The target was a bacterial DUF4160 domain-containing protein, possibly a single domain of it, with the sequence: MPTILIKDGFKFFFYANEHLPKHIHVAKAENFAKIDLNKLRITENHFNNRELKQVLEITRENKEYFLRRWNEYFKGKESQF

Its site spanned strands, loops and a helical patch. The starting binder was an antibody Fv: VH: QVQLQESGPGLVKPSETLSLTCTVSGFSVRGSLLHWVRQAPGKGLEWLGVIFGKEKGVYNTPFTSRLTISVDTSKNQFSLKLSSVTAADTAVYYCARETGPGFAHWGQGTLVTVSS VL: EIVLTQSPDFQSVTPKEKVTITCRASQSVGTNLHWYQQKPDQSPKLLIKHASTLVSGIPSRFSGSGSGTDFTLTINSLEAEDAATYYCQQLEDSPYTFGQGTKLEIK

Predicted starting complex, target first:
Amino acid sequence: MPTILIKDGFKFFFYANEHLPKHIHVAKAENFAKIDLNKLRITENHFNNRELKQVLEITRENKEYFLRRWNEYFKGKESQF
Amino acid sequence: QVQLQESGPGLVKPSETLSLTCTVSGFSVRGSLLHWVRQAPGKGLEWLGVIFGKEKGVYNTPFTSRLTISVDTSKNQFSLKLSSVTAADTAVYYCARETGPGFAHWGQGTLVTVSS
Amino acid sequence: EIVLTQSPDFQSVTPKEKVTITCRASQSVGTNLHWYQQKPDQSPKLLIKHASTLVSGIPSRFSGSGSGTDFTLTINSLEAEDAATYYCQQLEDSPYTFGQGTKLEIK
Repeated sequence: MPTILIKDGFKFFFYANEHLPKHIHVAKAENFAKIDLNKLRITENHFNNRELKQVLEITRENKEYFLRRWNEYFKGKESQF
Repeated sequence: QVQLQESGPGLVKPSETLSLTCTVSGFSVRGSLLHWVRQAPGKGLEWLGVIFGKEKGVYNTPFTSRLTISVDTSKNQFSLKLSSVTAADTAVYYCARETGPGFAHWGQGTLVTVSS
Repeated sequence: EIVLTQSPDFQSVTPKEKVTITCRASQSVGTNLHWYQQKPDQSPKLLIKHASTLVSGIPSRFSGSGSGTDFTLTINSLEAEDAATYYCQQLEDSPYTFGQGTKLEIK
């Protein structure tokens, strides 16, 4: 479970047993979301509207970095998806 | 007020399954990063694994074949099962909550002794 | 696996002295390095998070520094209640790991 970014109290990370499509988890306290990286779409959300706006902005600003880290971390594991 | 409390049998026979439950209050297990850590008598801290939501747990390398961590959202609990135990599994077992960053909340710990 | 090596393993210290404990990571953990205090028969207590951020309620004599692979916990003026074992921990990548611990005793 690599930690990719911590910003404004939000932890962005990959879960070790991930599957396609490429996505990132974000957690703060007991709230969380799951975001499809290519489409920048929330696939699951338990943040309030203000926090969700912050999460989406951070994800948009860091999309290419998150995709690069996904590709690096899961290199050679894609056949198992 | 945030609290975690471990519970389960204090004595387990070799080759059997060690089973512990962490009951939490003051926050929801759903969407929390929840860990198990153990400490053999007189030894250091050993991370066992983590669970997040209803995802499959992520376990430390020596435990991948014997350890299961699971969540019961209806009871606001998460649990540990460690199969095929030996005397080397005798330890104090802690549940802990990761709040970003670090493990800010810990249970009091429960001693599990593996003995005939 | 990221190995954390603490130094020293043990130190006997006079009250009011400055204590420095180091933690070296086998590869970079950025600032995702945390410090815990553990007294006998108690659960660990988070002191310093994110390398250098003091946790609310922890005395200001505790401080942390470092990034990458080299980290330091400092107790600026040791008090009797600081006798404990101290652990560093990385949460950069699983398996998550702790240092082996540093035991401080009061002379």

The strands presented K11, F13, H25, K34 and E44, the loops M1, Y15 and K77, and the helical patch R69 and Y73. Binder residues are marked HC (heavy chain) or LC (light chain), unmarked residues are the target's, and numbering is sequential along each chain. All structures and effects were predicted, and none rests on a binding measurement.

Step 1 introduced HC S32Q + LC D93M + LC S94V into the starting design, which had no reliable pose from which to read contacts. The variant was predicted to bind more tightly and became the reference, the design on which further substitutions were made. HC Q32 hydrogen-bonded to the A29 backbone, LC V94 packed against M1 and A16, and LC M93 grazed Y73. The hydrogen bond and nonpolar packing may together have anchored the complex.

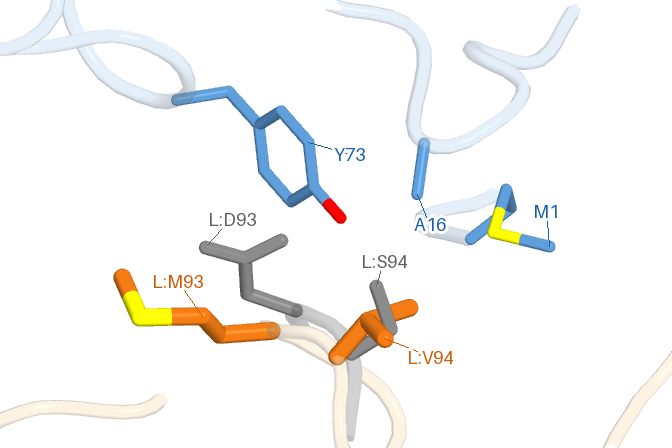
LC S94V + LC D93M near M1, A16 and Y73, with old side chains gray, new ones orange and target residues blue. Throughout, dashed lines are the polar contacts of just the one model drawn; the text counts only contacts that most of the models share.

Step 2, HC K56F + HC T99G + LC N32D, replaced a lysine with a backbone hydrogen bond to Y15, a threonine grazing K11 and an asparagine grazing P2 and T3. Expected affinity fell sharply. No dependable pose emerged, leaving the cause unclear.

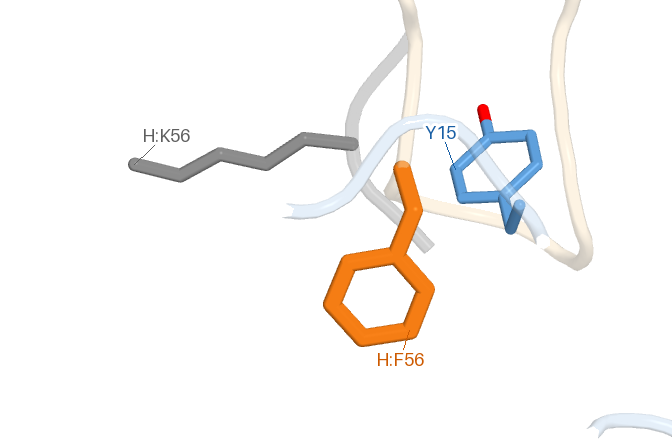
HC K56F beside Y15.

In step 3, HC S28V + HC E98S altered a light contact with E30 and a salt bridge with K11. By the model, binding became far less likely. The complex was unresolved, plausibly because serine could not balance the charge of K11.

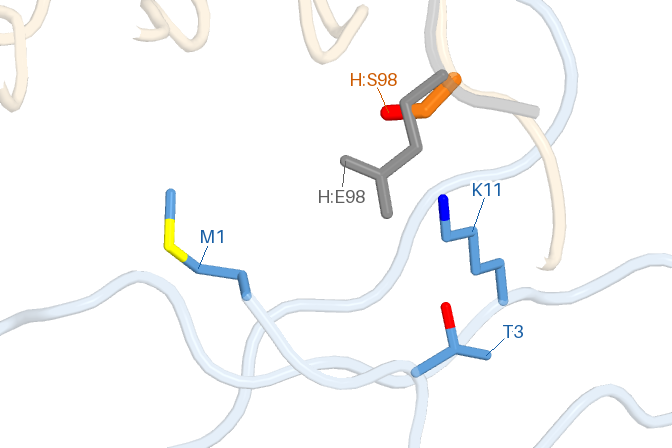
HC E98S near M1, T3 and K11.

Step 4, HC F52M + HC K56I, changed the ring lying against F13, Y15, H25, A27 and F32, and the lysine bonded to Y15. Much weaker binding was predicted, with no settled pose. Flexible methionine may have suited this aromatic patch poorly, or branched isoleucine may have strained the loop.

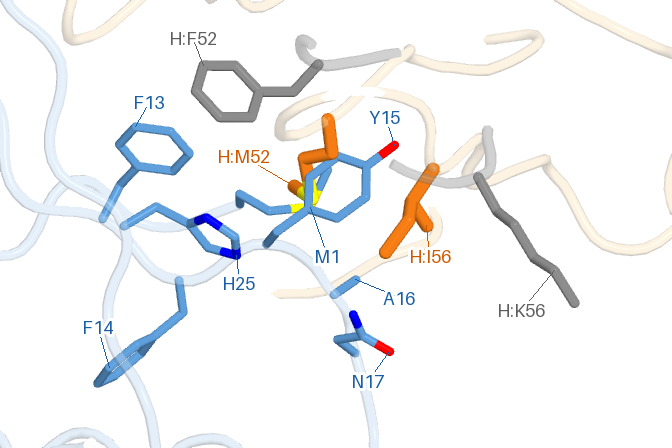
HC F52M + HC K56I near F13, Y15 and H25.

HC V50W + LC L91V, in step 5, replaced residues that brushed M1 and, respectively, Y15 and P2. The pair was expected to reduce affinity greatly. The antibody could not be placed reliably, perhaps because tryptophan crowded the target's N-terminus.

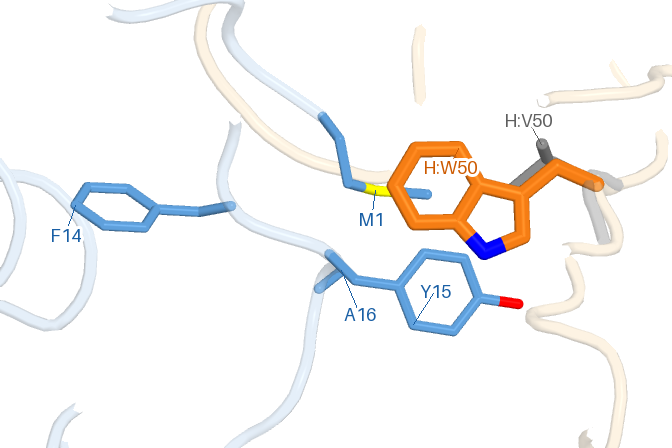
HC V50W near M1 and Y15.

Step 6, HC R30S + HC V50F + LC L91F, revisited both positions and changed an arginine hydrogen-bonded to H46 and the E30 backbone. The variant was predicted to bind far more weakly and lacked a clear pose. Lost hydrogen bonds and added bulk near M1 were both possible causes.

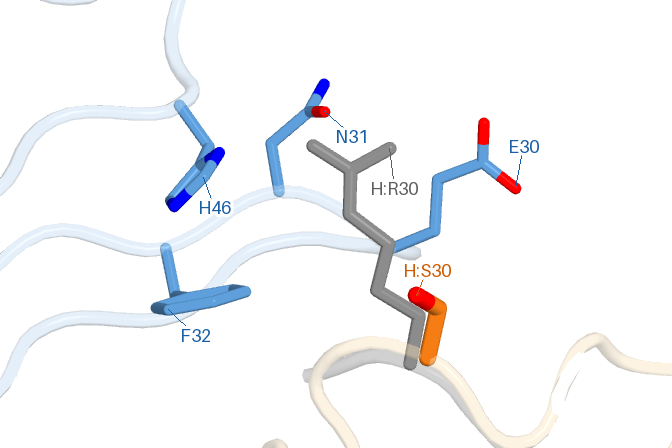
HC R30S near E30, F32 and H46.

Step 7 combined HC F52L + HC V58Y + LC E92I, affecting the ring on the aromatic patch, a valine against M1, Y15 and A16, and a salt bridge with R69. Modelled binding became much less likely. No pose was trustworthy, but isoleucine could not have paired with R69, and tyrosine may have been too large.

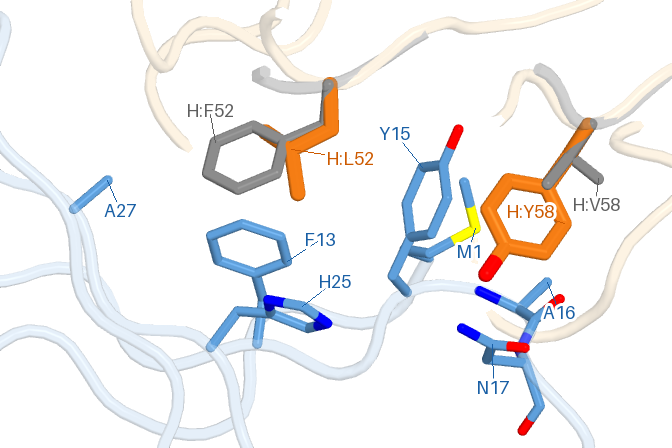
HC V58Y + HC F52L near M1, F13, Y15 and H25.

In step 8, HC S28N + HC G31M + LC L91I changed residues with only glancing contacts: the first with E30, the second with A27, A29, E30 and F32, and the third with M1 and P2. The set was expected to reduce affinity. HC M31 packed against F32 and HC P101 against I6, but HC Q32 lost its bond to A29, HC F52 left F32 and HC E55 left H25. Replacing glycine with a long side chain may have displaced its neighbours.

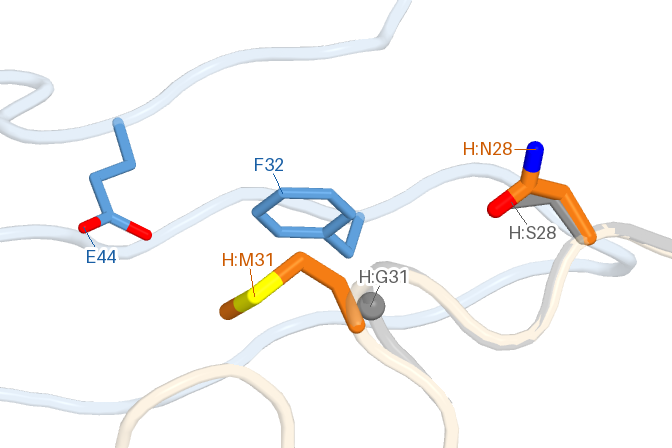
HC G31M + HC S28N with F32 and E44.

Step 9, HC V29I + HC K56D + LC V94S, involved a valine without persistent contact, the lysine bonded to Y15 and the valine against M1 and A16. Predicted binding weakened greatly, and the pose became uncertain. Restoring serine may have forfeited the nonpolar packing seen in step 1.

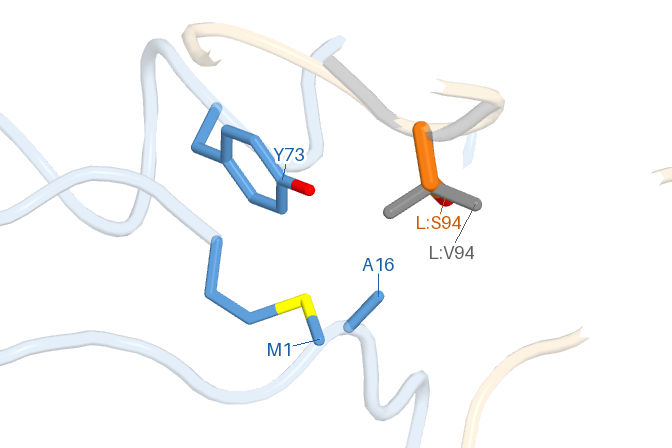
LC V94S near M1, A16 and Y73.

HC L33F + HC P101L followed in step 10, replacing a leucine packed against F13 and Y15 and a proline with no lasting contact. The model judged binding far less likely and found no firm arrangement. Phenylalanine may have overfilled the space, or CDR-H3 may have needed proline's rigidity.

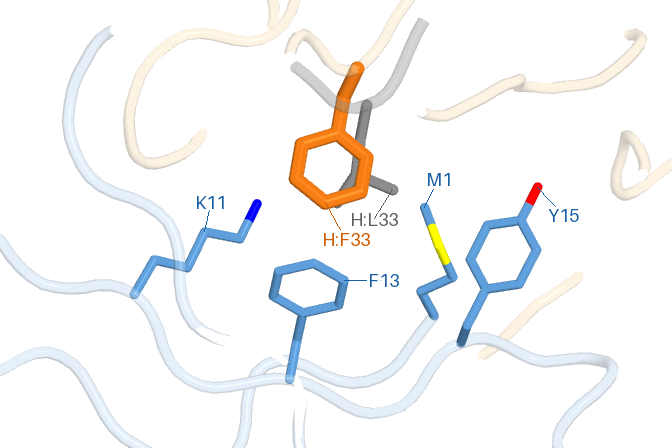
HC L33F near F13 and Y15.

Step 11, HC F52I + HC T99S + HC P101D, changed that proline, the threonine near K11 and the ring on the aromatic patch. A large loss of affinity was expected. With no credible pose, poor packing by isoleucine and a loosened CDR-H3 remained conjectures.

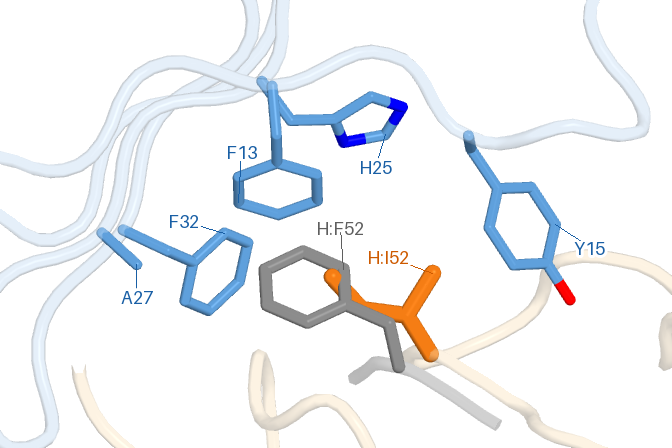
HC F52I among F13, Y15, H25 and F32.

In step 12, HC K56D + HC V58Y replaced two residues in contact with Y15. The variant was predicted to bind much more weakly and had no defined pose. Both substitutions had appeared in earlier losses, suggesting that this stretch tolerated added acid or bulk poorly.

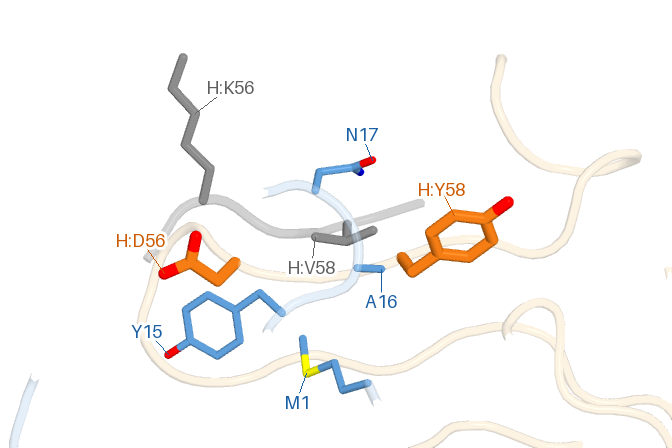
HC V58Y + HC K56D near Y15, A16 and N17.

Step 13 was HC E55R + HC G57P + LC G30H. HC E55 had packed against Y15 and H25 and formed a salt bridge with K34, while lying near the like-charged E44. HC G57 had brushed Y15, and LC G30 had made no stable contact. The combination was expected to enhance affinity and became the reference. HC R55 kept the Y15 packing and paired with E44, although it now lay near the like-charged K34. HC P57 still only brushed Y15, whereas LC H30 packed against R69, HC P101 met I6, and LC N32 engaged P2 and the T3 backbone. The bond from HC Q32 to A29 and the packing of HC F52 against F32 were lost. Since one charge pair replaced another, the benefit may have come from wider light-chain contact or a proline-stiffened loop.

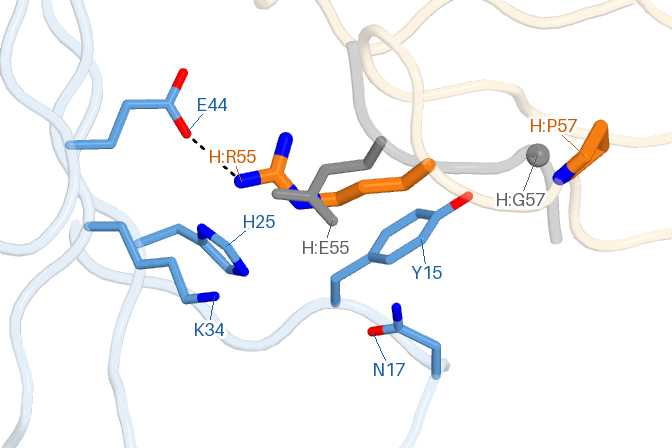
HC E55R + HC G57P near Y15, K34 and E44.

Step 14, HC R55H + HC E98R, replaced the salt-bridge partners of E44 and K11. Binding was far less likely by the model, which gave no reliable complex. Arginine probably repelled K11, and the shorter, mostly neutral histidine would have paired poorly with E44.

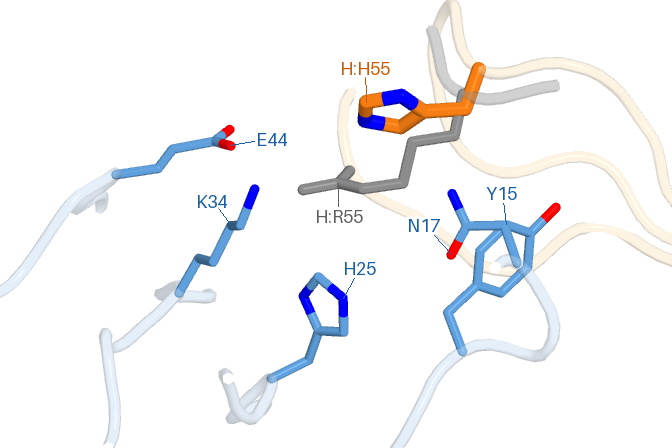
HC R55H near Y15, K34 and E44.

In step 15, LC M93D + LC Y96E changed a methionine now lacking regular contact and a tyrosine that packed against M1 and hydrogen-bonded to its backbone. Tighter binding was predicted, making this the reference. LC D93, the original residue, formed a salt bridge with K77 and both packed against and hydrogen-bonded to Y73. LC E96 kept the M1 bond. Backbone hydrogen bonds appeared from HC P57 to N17 and LC L91 to M1, while packing of LC N32 on P2 and LC H50 on T3 lapsed. The acids plausibly complemented K77 and the N-terminal amino group, so step 1 may have gained despite LC D93M.

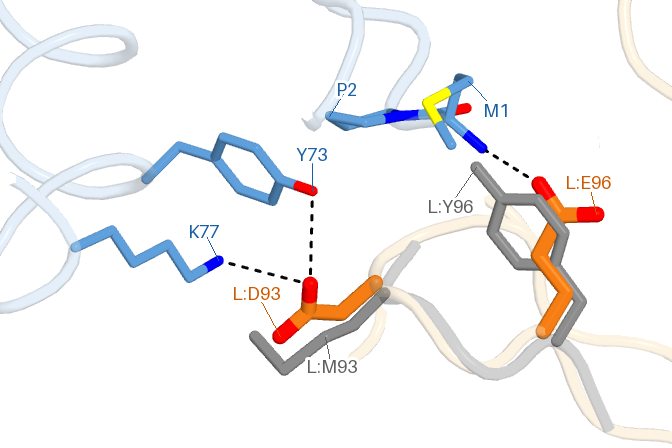
LC Y96E + LC M93D near M1, Y73 and K77.

HC R55G + LC D93G, in step 16, replaced the arginine contacting Y15 and E44 and the aspartate contacting Y73 and K77. This was expected to reduce affinity severely. Neither glycine held a contact, and HC P57 lost its N17 bond, although HC F52 gained F32 packing and a backbone bond to Y15. Losing both salt bridges probably outweighed those gains.

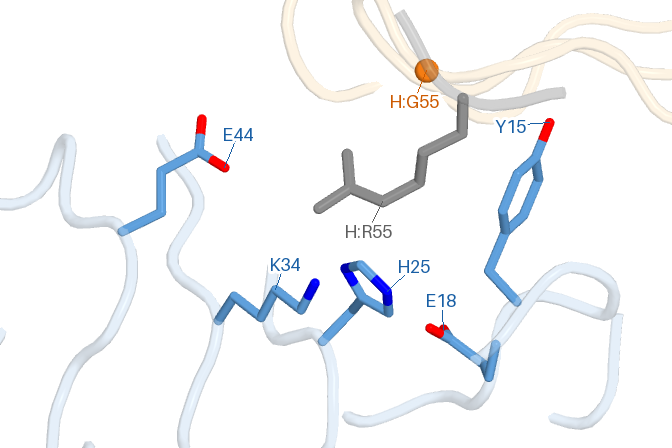
HC R55G near Y15, K34 and E44.

Step 17, HC Q32H + HC E98V, changed a glutamine skimming A29 and E30 and the glutamate paired with K11. Far weaker binding was predicted, without a convincing pose. As in steps 3 and 14, depriving K11 of its acidic partner was a likely cause.

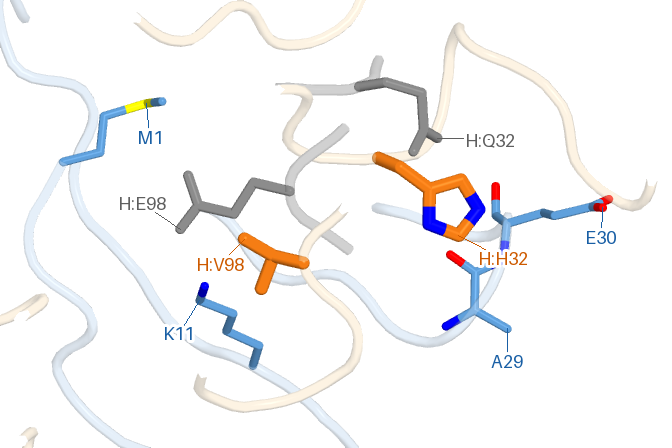
HC Q32H + HC E98V near K11, A29 and E30.

Step 18, HC F27L + HC F52L, replaced one phenylalanine without sustained contact and another against F13, Y15 and H25. The variant was predicted to bind more tightly and became the reference. HC L27 grazed E30, while HC L52 packed against Y15 and H25 and made a backbone hydrogen bond to Y15. HC E98 gained a bond to the M1 backbone, and HC G100 lost one to K11. Leucine may have let the loop settle closer. An aromatic ring was apparently dispensable here, so the loss in step 7 probably reflected the accompanying substitutions or the earlier background.

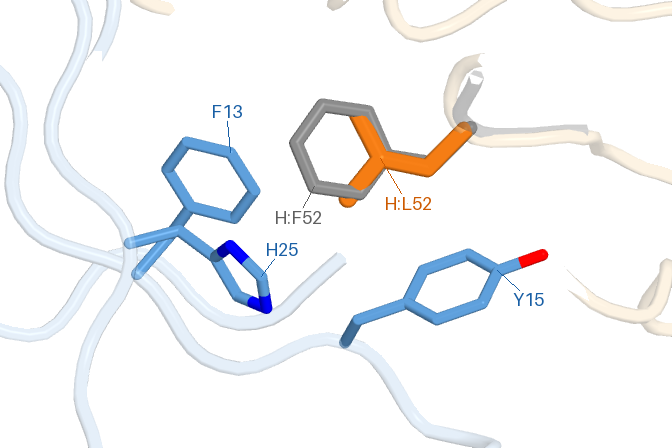
HC F52L beside F13, Y15 and H25.

This design was the best overall, predicted to bind far more tightly than the start, with moderate confidence in its interface. It carried HC F27L + HC S32Q + HC F52L + HC E55R + HC G57P + LC G30H + LC S94V + LC Y96E.

Its sequence was: VH: QVQLQESGPGLVKPSETLSLTCTVSGLSVRGQLLHWVRQAPGKGLEWLGVILGKRKPVYNTPFTSRLTISVDTSKNQFSLKLSSVTAADTAVYYCARETGPGFAHWGQGTLVTVSS VL: EIVLTQSPDFQSVTPKEKVTITCRASQSVHTNLHWYQQKPDQSPKLLIKHASTLVSGIPSRFSGSGSGTDFTLTINSLEAEDAATYYCQQLEDVPETFGQGTKLEIK

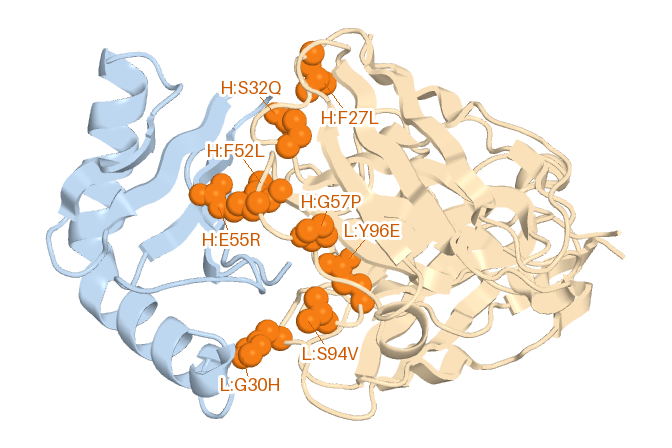
The final complex, with the target pale blue, the binder pale orange and side chains differing from the start as orange spheres.

Although no substitution was tested alone, the predictions favored a moderately sized nonpolar core bordered by complementary charges. Aliphatic HC L33, HC L52, HC V58 and LC V94 covered the surface around M1, F13, Y15, A16 and H25. Acids were favored at HC E98, LC E92, LC D93 and LC E96, facing K11, R69, K77 and the M1 backbone respectively, while HC R55 supplied a basic partner for E44. HC K56 and HC P57 held Y15 and N17 through backbone hydrogen bonds, and the amides HC Q32 and LC N32 bonded to the target's backbone. The predictions disfavored combinations that removed the acid facing K11, replaced HC K56, cut salt-bridging residues back to glycine, or put large aromatic rings at HC positions 33, 50 or 58.